# Nanobody replacements against a PRORP domain-containing protein

The target is the pentacotripeptide-repeat region of a PRORP domain-containing protein from Amborella trichopoda.

Target sequence: MTQEAKQVINEMLENELKPDYYIYSSLIDRLVRVEELEEAFSVKDKMVTTSIQPSAITYNMLIHGVCKKGMVKDADKLLDEMVRMGYTPDSMAYTSVIEGHCKNQNLAEAFDLLAKMKQRKVKPYVCGNL

Starting nanobody, numbered sequentially along the chain: QVQLVESGGGLVQPGGSLRLSCAASGFLLSYPLSSWVRQAPGEGFEWVSSINKKGKITDGDSAKGRFTTSRDDAKNTLYLQMSNLQPEDTGVYYCATIEMAGGRITGSSWGQGTQVTVSS

This is the structural model for those sequences.
Amino acid sequence: MTQEAKQVINEMLENELKPDYYIYSSLIDRLVRVEELEEAFSVKDKMVTTSIQPSAITYNMLIHGVCKKGMVKDADKLLDEMVRMGYTPDSMAYTSVIEGHCKNQNLAEAFDLLAKMKQRKVKPYVCGNL
Amino acid sequence: QVQLVESGGGLVQPGGSLRLSCAASGFLLSYPLSSWVRQAPGEGFEWVSSINKKGKITDGDSAKGRFTTSRDDAKNTLYLQMSNLQPEDTGVYYCATIEMAGGRITGSSWGQGTQVTVSS
């Protein structure tokens, strides 16, 4: 299924058709869910190359995926990029990266992000606080 | 209900010492990862030091050799003993916590801060 979607995008581009935001975003979501992160980043690069800006939702999906795989440095880069693009990372994005840093004993990074959440007035995501 | 209250800040001369306290209520400081964080005027936040649930202390570069973090479980209070203070140490000092279970954050708190001013 994922390979077929990538083939459709390639065929559209070869025939001078432009995949829209929803085609790219949908493929990235599927790739993240099946843990094909390298290909998810490749699709994001294609998205940018065709002058389609990734949305805040796309960034949050990628951040969650890299955090689940323990790729905290990639998560930091995505957070910084997201902010540079003018987006505000949501509570789940910050929380996921902080969790990754805590697991790796990167205390400076964890508390730096917690402080950024406070400065940007993003409330921590607390699972089960219902 | 959950609350962190910092105290012990004030005006000191360069080379002076201060002991900051962070009293917790509504939860035990022995459960979360606890930290001192500071903010100099017009700047972002800087992590100073942390203590984990087992009492292991990790110091940031600004704290090494000068600041000592400790926790008194009986008083449910976190301490920062600061020595050889310099004007660059001026700022608001906060305590902050991250509680984790099963690899997930289950709670986080910030105090209101206590002002430290080192004036030449």

All structures and effects described here are model predictions, untested by experiment.

## Candidate 1: L33→H, I98→L, T106→V

Is this binder improved by L33→H in CDR1, with I98→L and T106→V in CDR3?

Result: It appears so; predicted binding improves. H33 keeps leucine's contacts with target L107 and F111 but leaves C102. Binder L98 stays against target F111 and L114, exchanging C102 for target I98. V106 reaches target L130, whereas threonine only grazed V126.

Nearby, binder S50 meets target F111, and binder I105 gains a backbone hydrogen bond to target C127. A better-seated CDR3 may explain the gain, though no replacement can be credited alone. This candidate becomes the parent.

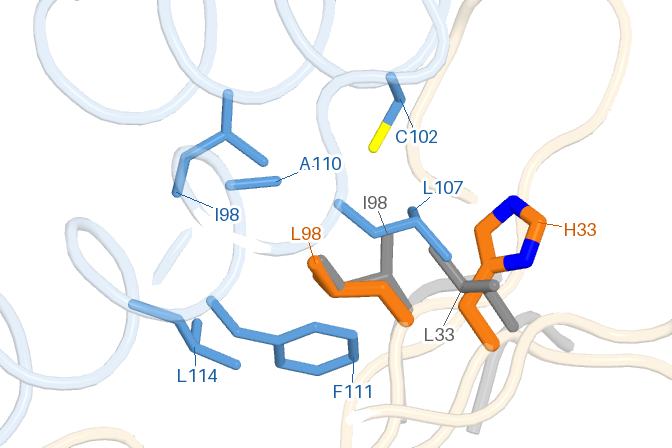
I98→L and L33→H beside target I98, C102, L107 and F111, with old side chains gray, new ones orange and target residues blue. Only one of the repeated predictions is pictured each time, with dashes for its possible hydrogen bonds; the text goes by what most predictions agree on, which may be fewer bonds.

## Candidate 2: S50→I, M100→L, G102→N, I105→V

How would S50→I in CDR2, with M100→L, G102→N and I105→V in CDR3, change the interaction?

Result: It is predicted to strengthen it. Serine touched only target F111, while I50 also covers L107 and A108, a nonpolar patch that plausibly prefers isoleucine. Binder framework residue W47 gains hydrogen bonds to target D112 and the A108 backbone, although binder L98 loses target L114.

L100 keeps methionine's contacts with target E99 and C102, and N102, like glycine, finds no lasting partner. V105 rests on target T95 instead of I98, preserving the backbone bonds to E99 and C127. All four replacements carry forward into the new parent.

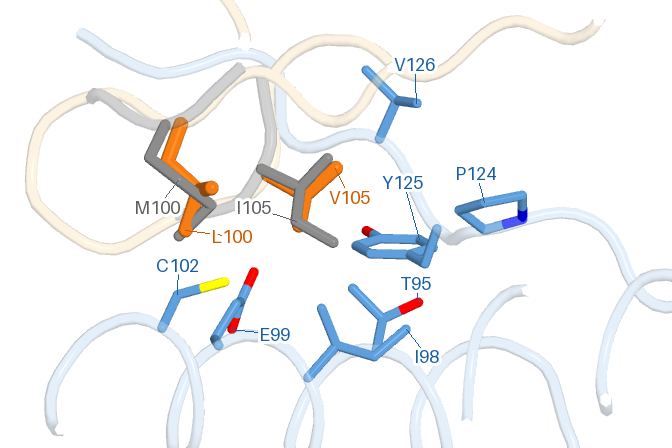
I105→V and M100→L beside target T95, I98, E99 and C102.

## Candidate 3: L98→M, R104→F, V106→I, G107→S

Do the CDR3 replacements L98→M, R104→F, V106→I and G107→S damage binding?

Result: They do; predicted binding suffers. M98 retains target I98 and F111, and positions 106 and 107 still only brush target V126. The clearest change is at 104: phenylalanine touches target E99 but loses arginine's salt bridge to it, along with the C127 contact. The missing charge pair is a likely cause, and the parent stays.

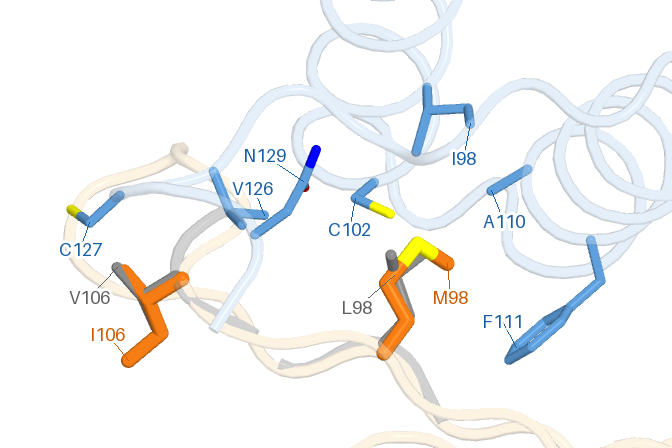
L98→M and V106→I near target I98, F111 and V126.

## Candidate 4: S34→D, S35→A, N52→L

Is the binder improved by S34→D and S35→A in CDR1, with N52→L in CDR2?

Result: It appears not; predicted binding worsens greatly. L52 settles against target L107, which asparagine only skimmed, A35 keeps target F111, and binder Y94 gains target K118. However, binder W47 loses its packing against target F111 and D112 and its bond to the A108 backbone. D34 also puts a charge at the edge of target F111, where serine was neutral. Either cost might outweigh the added packing.

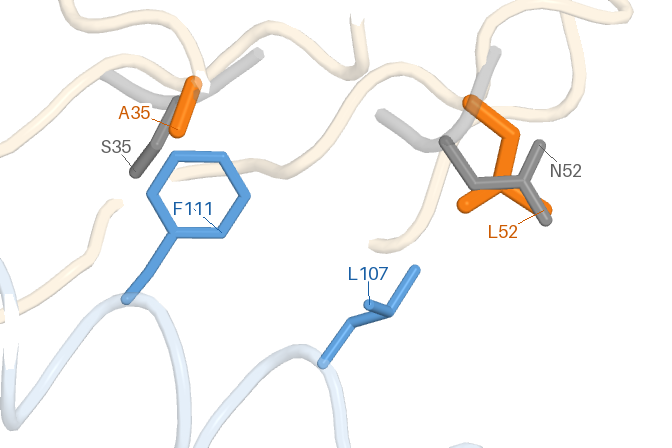
S35→A and N52→L beside target L107 and F111.

## Candidate 5: H33→P, L98→W, R104→L

How would H33→P, L98→W and R104→L change the interaction?

Result: It would be expected to weaken it sharply. No reliable bound arrangement emerges, so any explanation rests on the parent, where H33 and L98 both touch target F111. Proline may distort CDR1, tryptophan may crowd that ring, and leucine cannot form the salt bridge with target E99.

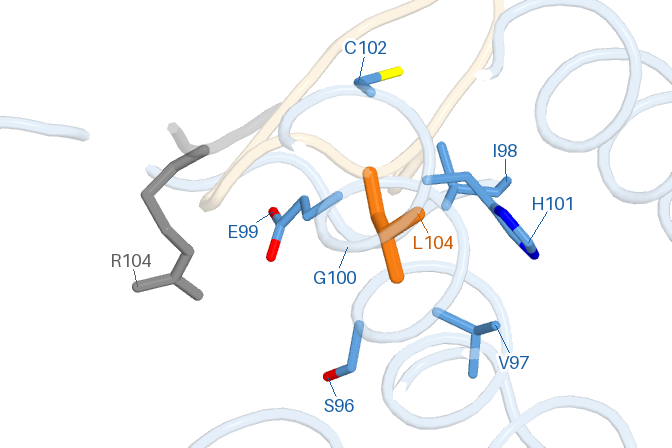
R104→L laid onto the parent's pose, near target I98, E99 and C102.

## Candidate 6: L98→V, R104→F, G107→S

Do L98→V, R104→F and G107→S damage binding?

Result: They do; modelled binding suffers. The shorter V98 holds target F111 but no longer reaches target I98, and position 107 loses its faint contact with target V126. F104 again gives up the target E99 salt bridge and C127 contact. Candidate 3 shares R104→F and G107→S, which casts suspicion on that pair without separating them.

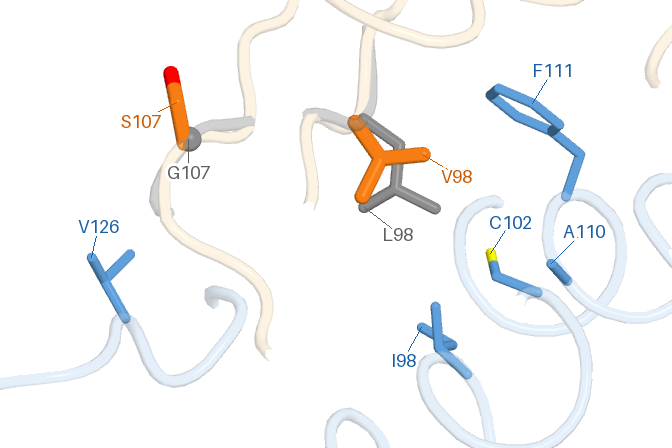
L98→V and G107→S near target I98, F111 and V126.

## Candidate 7: R104→S, V105→Y, V106→M

Is the binder improved by R104→S, V105→Y and V106→M?

Result: It appears not; computed binding worsens. Y105 adds target Y125, the backbone bond to target C127 shifts from binder position 105 to M106, and binder L98 gains target A110 and L114. Against this, S104 loses the salt bridge to target E99, and binder S108 leaves target P124. The extra packing seems not to repay those losses.

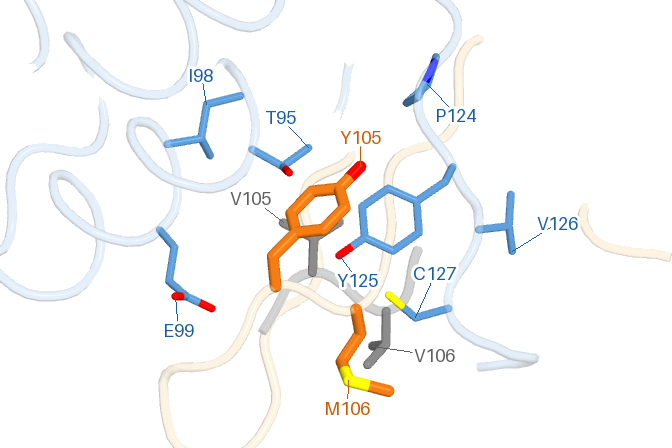
V105→Y and V106→M beside target T95, E99, Y125 and C127.

## Candidate 8: S35→Y, I50→E, V105→N

How would S35→Y, I50→E and V105→N change the interaction?

Result: It is predicted to weaken it severely, leaving the binder without a dependable placement. In the parent, S35 and I50 both meet target F111. Tyrosine may be too large for serine's space, while glutamate brings charge to a nonpolar patch. Asparagine also puts a polar group where valine lay against target T95 and E99.

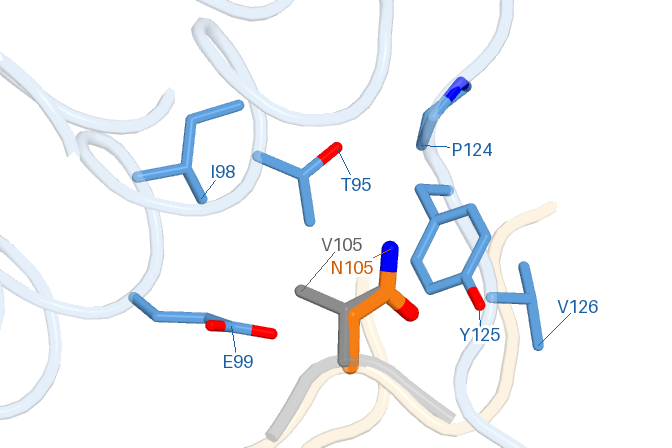
V105→N laid onto the parent's pose, near target T95, E99 and Y125.

## Candidate 9: S35→A, N52→D, R104→A, V105→S

Do S35→A, N52→D, R104→A and V105→S damage binding?

Result: They do; predicted binding suffers. A35 still meets target F111 and D52 remains marginal to target L107, so CDR3 is the likelier source. A104 loses the salt bridge. S105 touches target Y125 but gives up valine's packing and its backbone bonds to target E99 and C127. Elsewhere, binder L98 and V106 gain contacts, while S108 loses target P124 and W110 loses target A115.

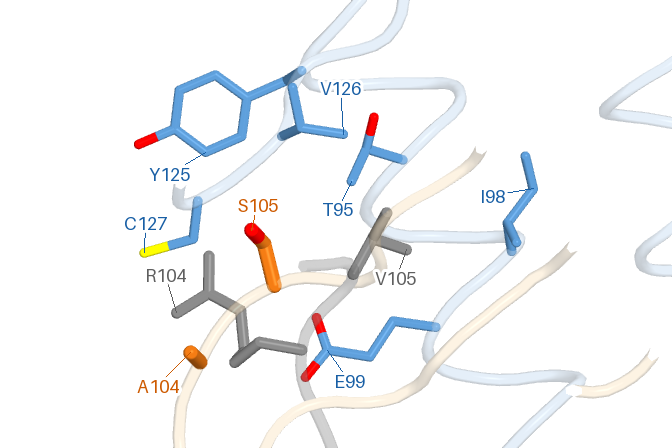
V105→S and R104→A beside target T95, E99, Y125 and C127.

## Candidate 10: S35→E, A96→S, N102→D, V105→D

Is the binder improved by S35→E, with A96→S, N102→D and V105→D in CDR3?

Result: It appears not; predicted binding is far worse, and the complex cannot be modelled with confidence. Judging from the parent, E35 would press a charge against target F111, and D105 could repel target E99. Binder positions 96 and 102 have little or no contact there, making them less obvious suspects.

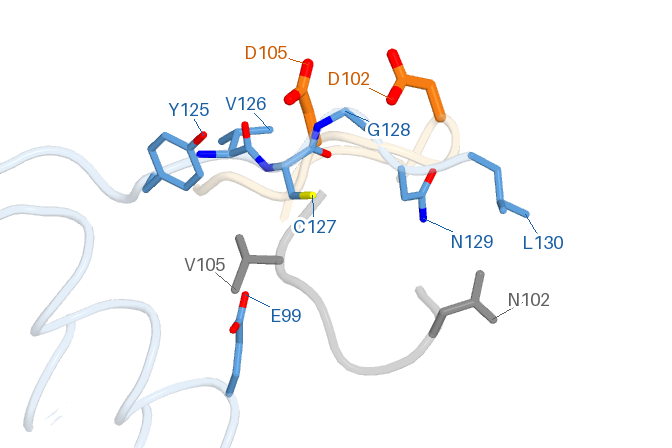
V105→D and N102→D laid onto the parent's pose, near target E99, Y125 and C127.

## Candidate 11: S34→P, L100→M, G107→L

How would S34→P, L100→M and G107→L change the interaction?

Result: It would weaken it greatly in the prediction, with no convincing bound structure. Methionine at 100 touched target E99 and C102 in earlier designs, just as leucine does, so the other replacements look more suspect. Binder S34 and G107 only graze target F111 and V126, respectively, but adding proline or removing glycine could reshape their loops.

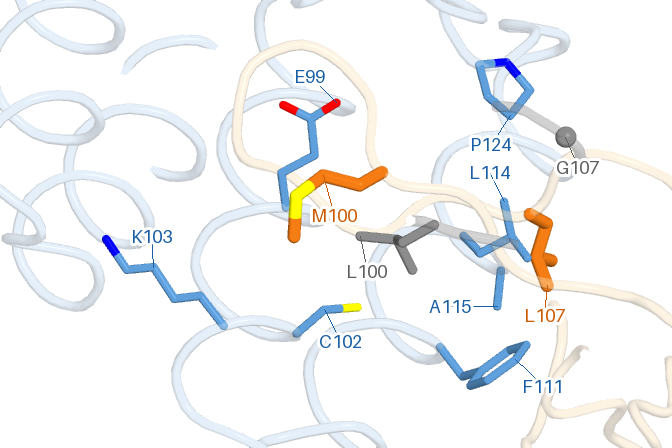
L100→M and G107→L laid onto the parent's pose, near target E99, C102, L114 and P124.

## Candidate 12: S35→R, R104→Y, S108→G

Do S35→R, R104→Y and S108→G damage binding?

Result: They do; predicted binding suffers heavily, and the binder's position becomes uncertain. Arginine at 35 would bring bulk and charge to serine's spot against target F111. In CDR3, tyrosine lacks the charge that pairs with target E99, and glycine strips the side chain from a residue resting on target P124. Any of these could contribute.

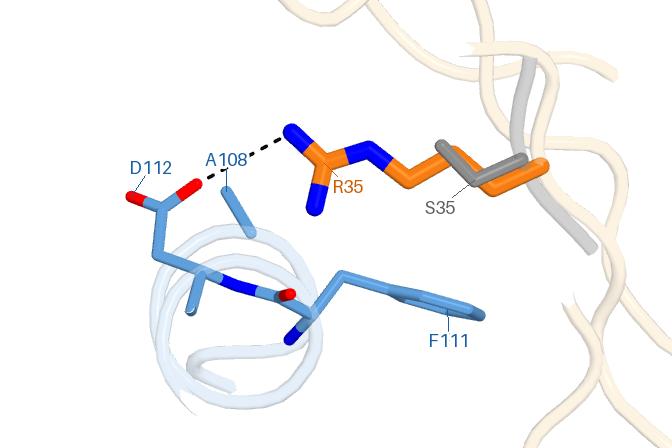
S35→R near target A108, F111 and D112.

## Candidate 13: I50→M, T97→Y, R104→I, V106→Y

Is the binder improved by I50→M, T97→Y, R104→I and V106→Y?

Result: It appears not; computed binding falls steeply, with no trustworthy pose to inspect. I104 cannot keep the salt bridge, and flexible methionine may fit target L107, A108 and F111 less well than isoleucine. The tyrosines replace CDR3 residues that hardly reach the target, so their bulk may disturb the loop itself.

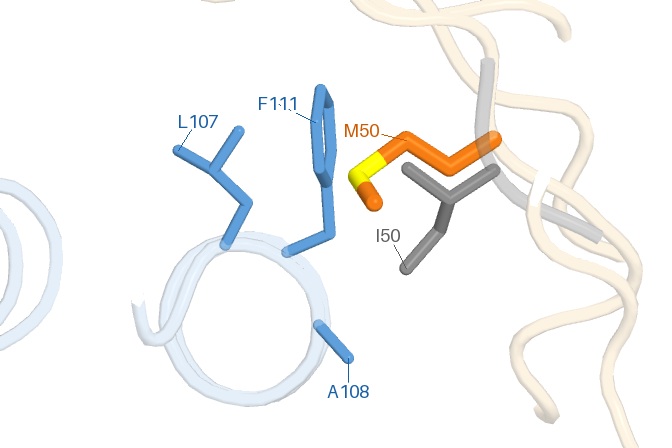
I50→M near target L107, A108 and F111.

## Candidate 14: I50→S, V105→I, V106→T

How would I50→S, V105→I and V106→T, all returns to starting residues, change the interaction?

Result: It is predicted to weaken it. I105 keeps the backbone bonds and adds target I98, T106 stays peripheral, and binder L98 regains target L114. But S50 loses target A108, while binder W47 loses target F111 and its hydrogen bonds to A108 and D112. This mirrors candidate 2 and suggests that I50 helps seat W47, although position 105 changes in both.

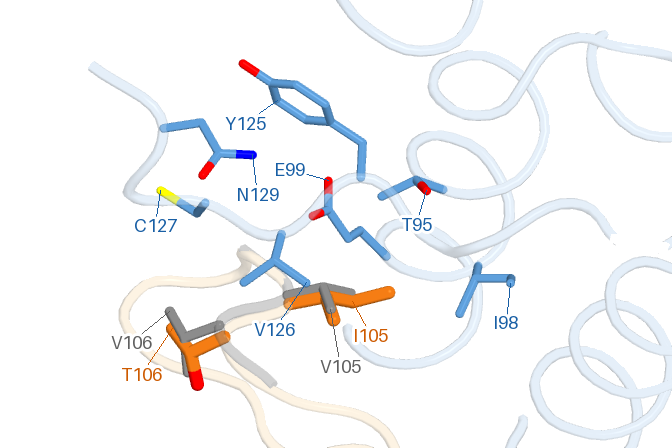
V105→I and V106→T beside target T95, I98, E99 and V126.

## Candidate 15: A96→G, L98→Y, G103→L, R104→Y

Do the CDR3 replacements A96→G, L98→Y, G103→L and R104→Y damage binding?

Result: They do; modelled binding suffers badly, and no well-defined complex emerges. Y98 may overfill leucine's place against target I98 and F111, and Y104 removes the charge facing target E99. Binder A96 and G103 make only glancing contact in the parent, but changing where the glycines lie could alter the loop's shape.

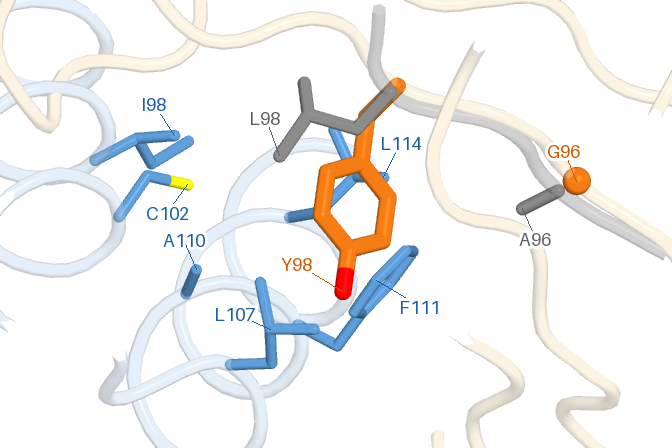
L98→Y and A96→G laid onto the parent's pose, near target I98, F111 and L114.

## Candidate 16: L98→V, A101→Y, G103→K, G107→L

Is the binder improved by L98→V, A101→Y, G103→K and G107→L in CDR3?

Result: It appears not; predicted binding is much worse, and the new contacts cannot be read reliably. V98 lost target I98 in candidate 6, while binder A101 has no stable contact to lose. Replacing the glycines near target E99 and V126 with large residues may hinder the turns this loop needs.

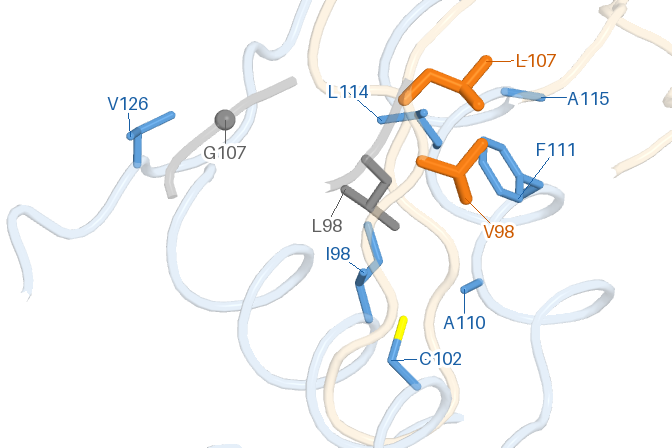
L98→V and G107→L laid onto the parent's pose, near target I98, F111 and V126.

## Candidate 17: H33→W, A96→V, V106→L, S108→K

How would H33→W, A96→V, V106→L and S108→K change the interaction?

Result: It would be expected to weaken it greatly. W33 adds target C102, V96 presses more closely on target F111, and K108 trades target P124 for L114 and M117. Meanwhile, L106 has no steady partner, binder W47 loses its bond to target A108, L100 leaves target E99, and R104 leaves target C127. The larger side chains may make local contacts at the expense of the overall fit.

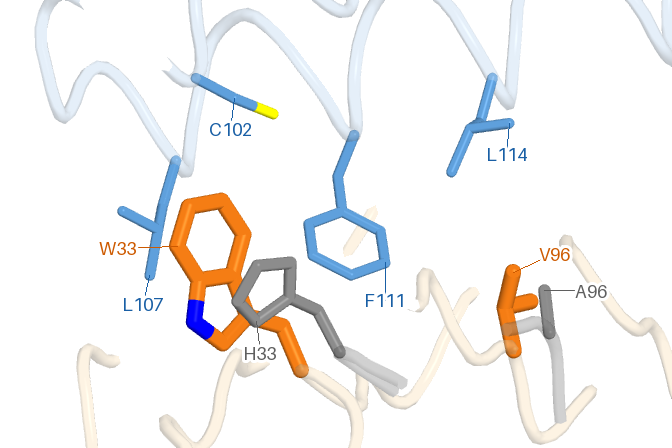
H33→W and A96→V beside target C102, L107, F111 and L114.

## The resulting design and what the target wants

Candidate 2 is the best overall, carrying L33→H, S50→I, I98→L, M100→L, G102→N, I105→V and T106→V. Its predicted binding is far better than that of the starting design, with moderate confidence in the modelled interface.

Final sequence: QVQLVESGGGLVQPGGSLRLSCAASGFLLSYPHSSWVRQAPGEGFEWVSIINKKGKITDGDSAKGRFTTSRDDAKNTLYLQMSNLQPEDTGVYYCATLELANGRVVGSSWGQGTQVTVSS

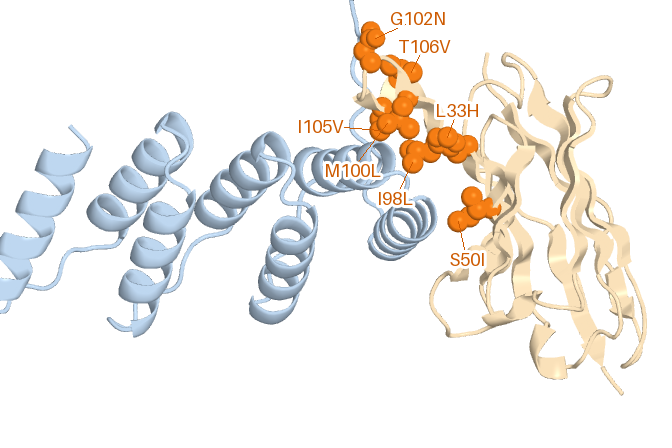
The whole final complex, with the target pale blue, the binder pale orange and side chains that differ from the start as orange spheres.

The predictions favor a close, largely nonpolar fit around target F111: histidine at binder position 33, a small residue such as serine at 35, isoleucine at 50 and leucine at 98. The binder's framework aromatics extend this surface, with W47 hydrogen bonding to target A108 and D112, and F45 and W110 together covering target L114, A115, K118 and Q119.

In CDR3, they favor arginine at 104 opposite target E99, and a compact hydrophobic residue such as valine at 105, with backbone bonds to target E99 and C127. Binder L100 lies against target E99 and C102, and S108 against target P124.

They disfavor combinations that remove binder R104, put charge or aromatic bulk around target F111, make position 105 polar, add proline to CDR1 or replace the glycines at 103 and 107. Because every candidate changes several residues, each preference for a single position remains an inference.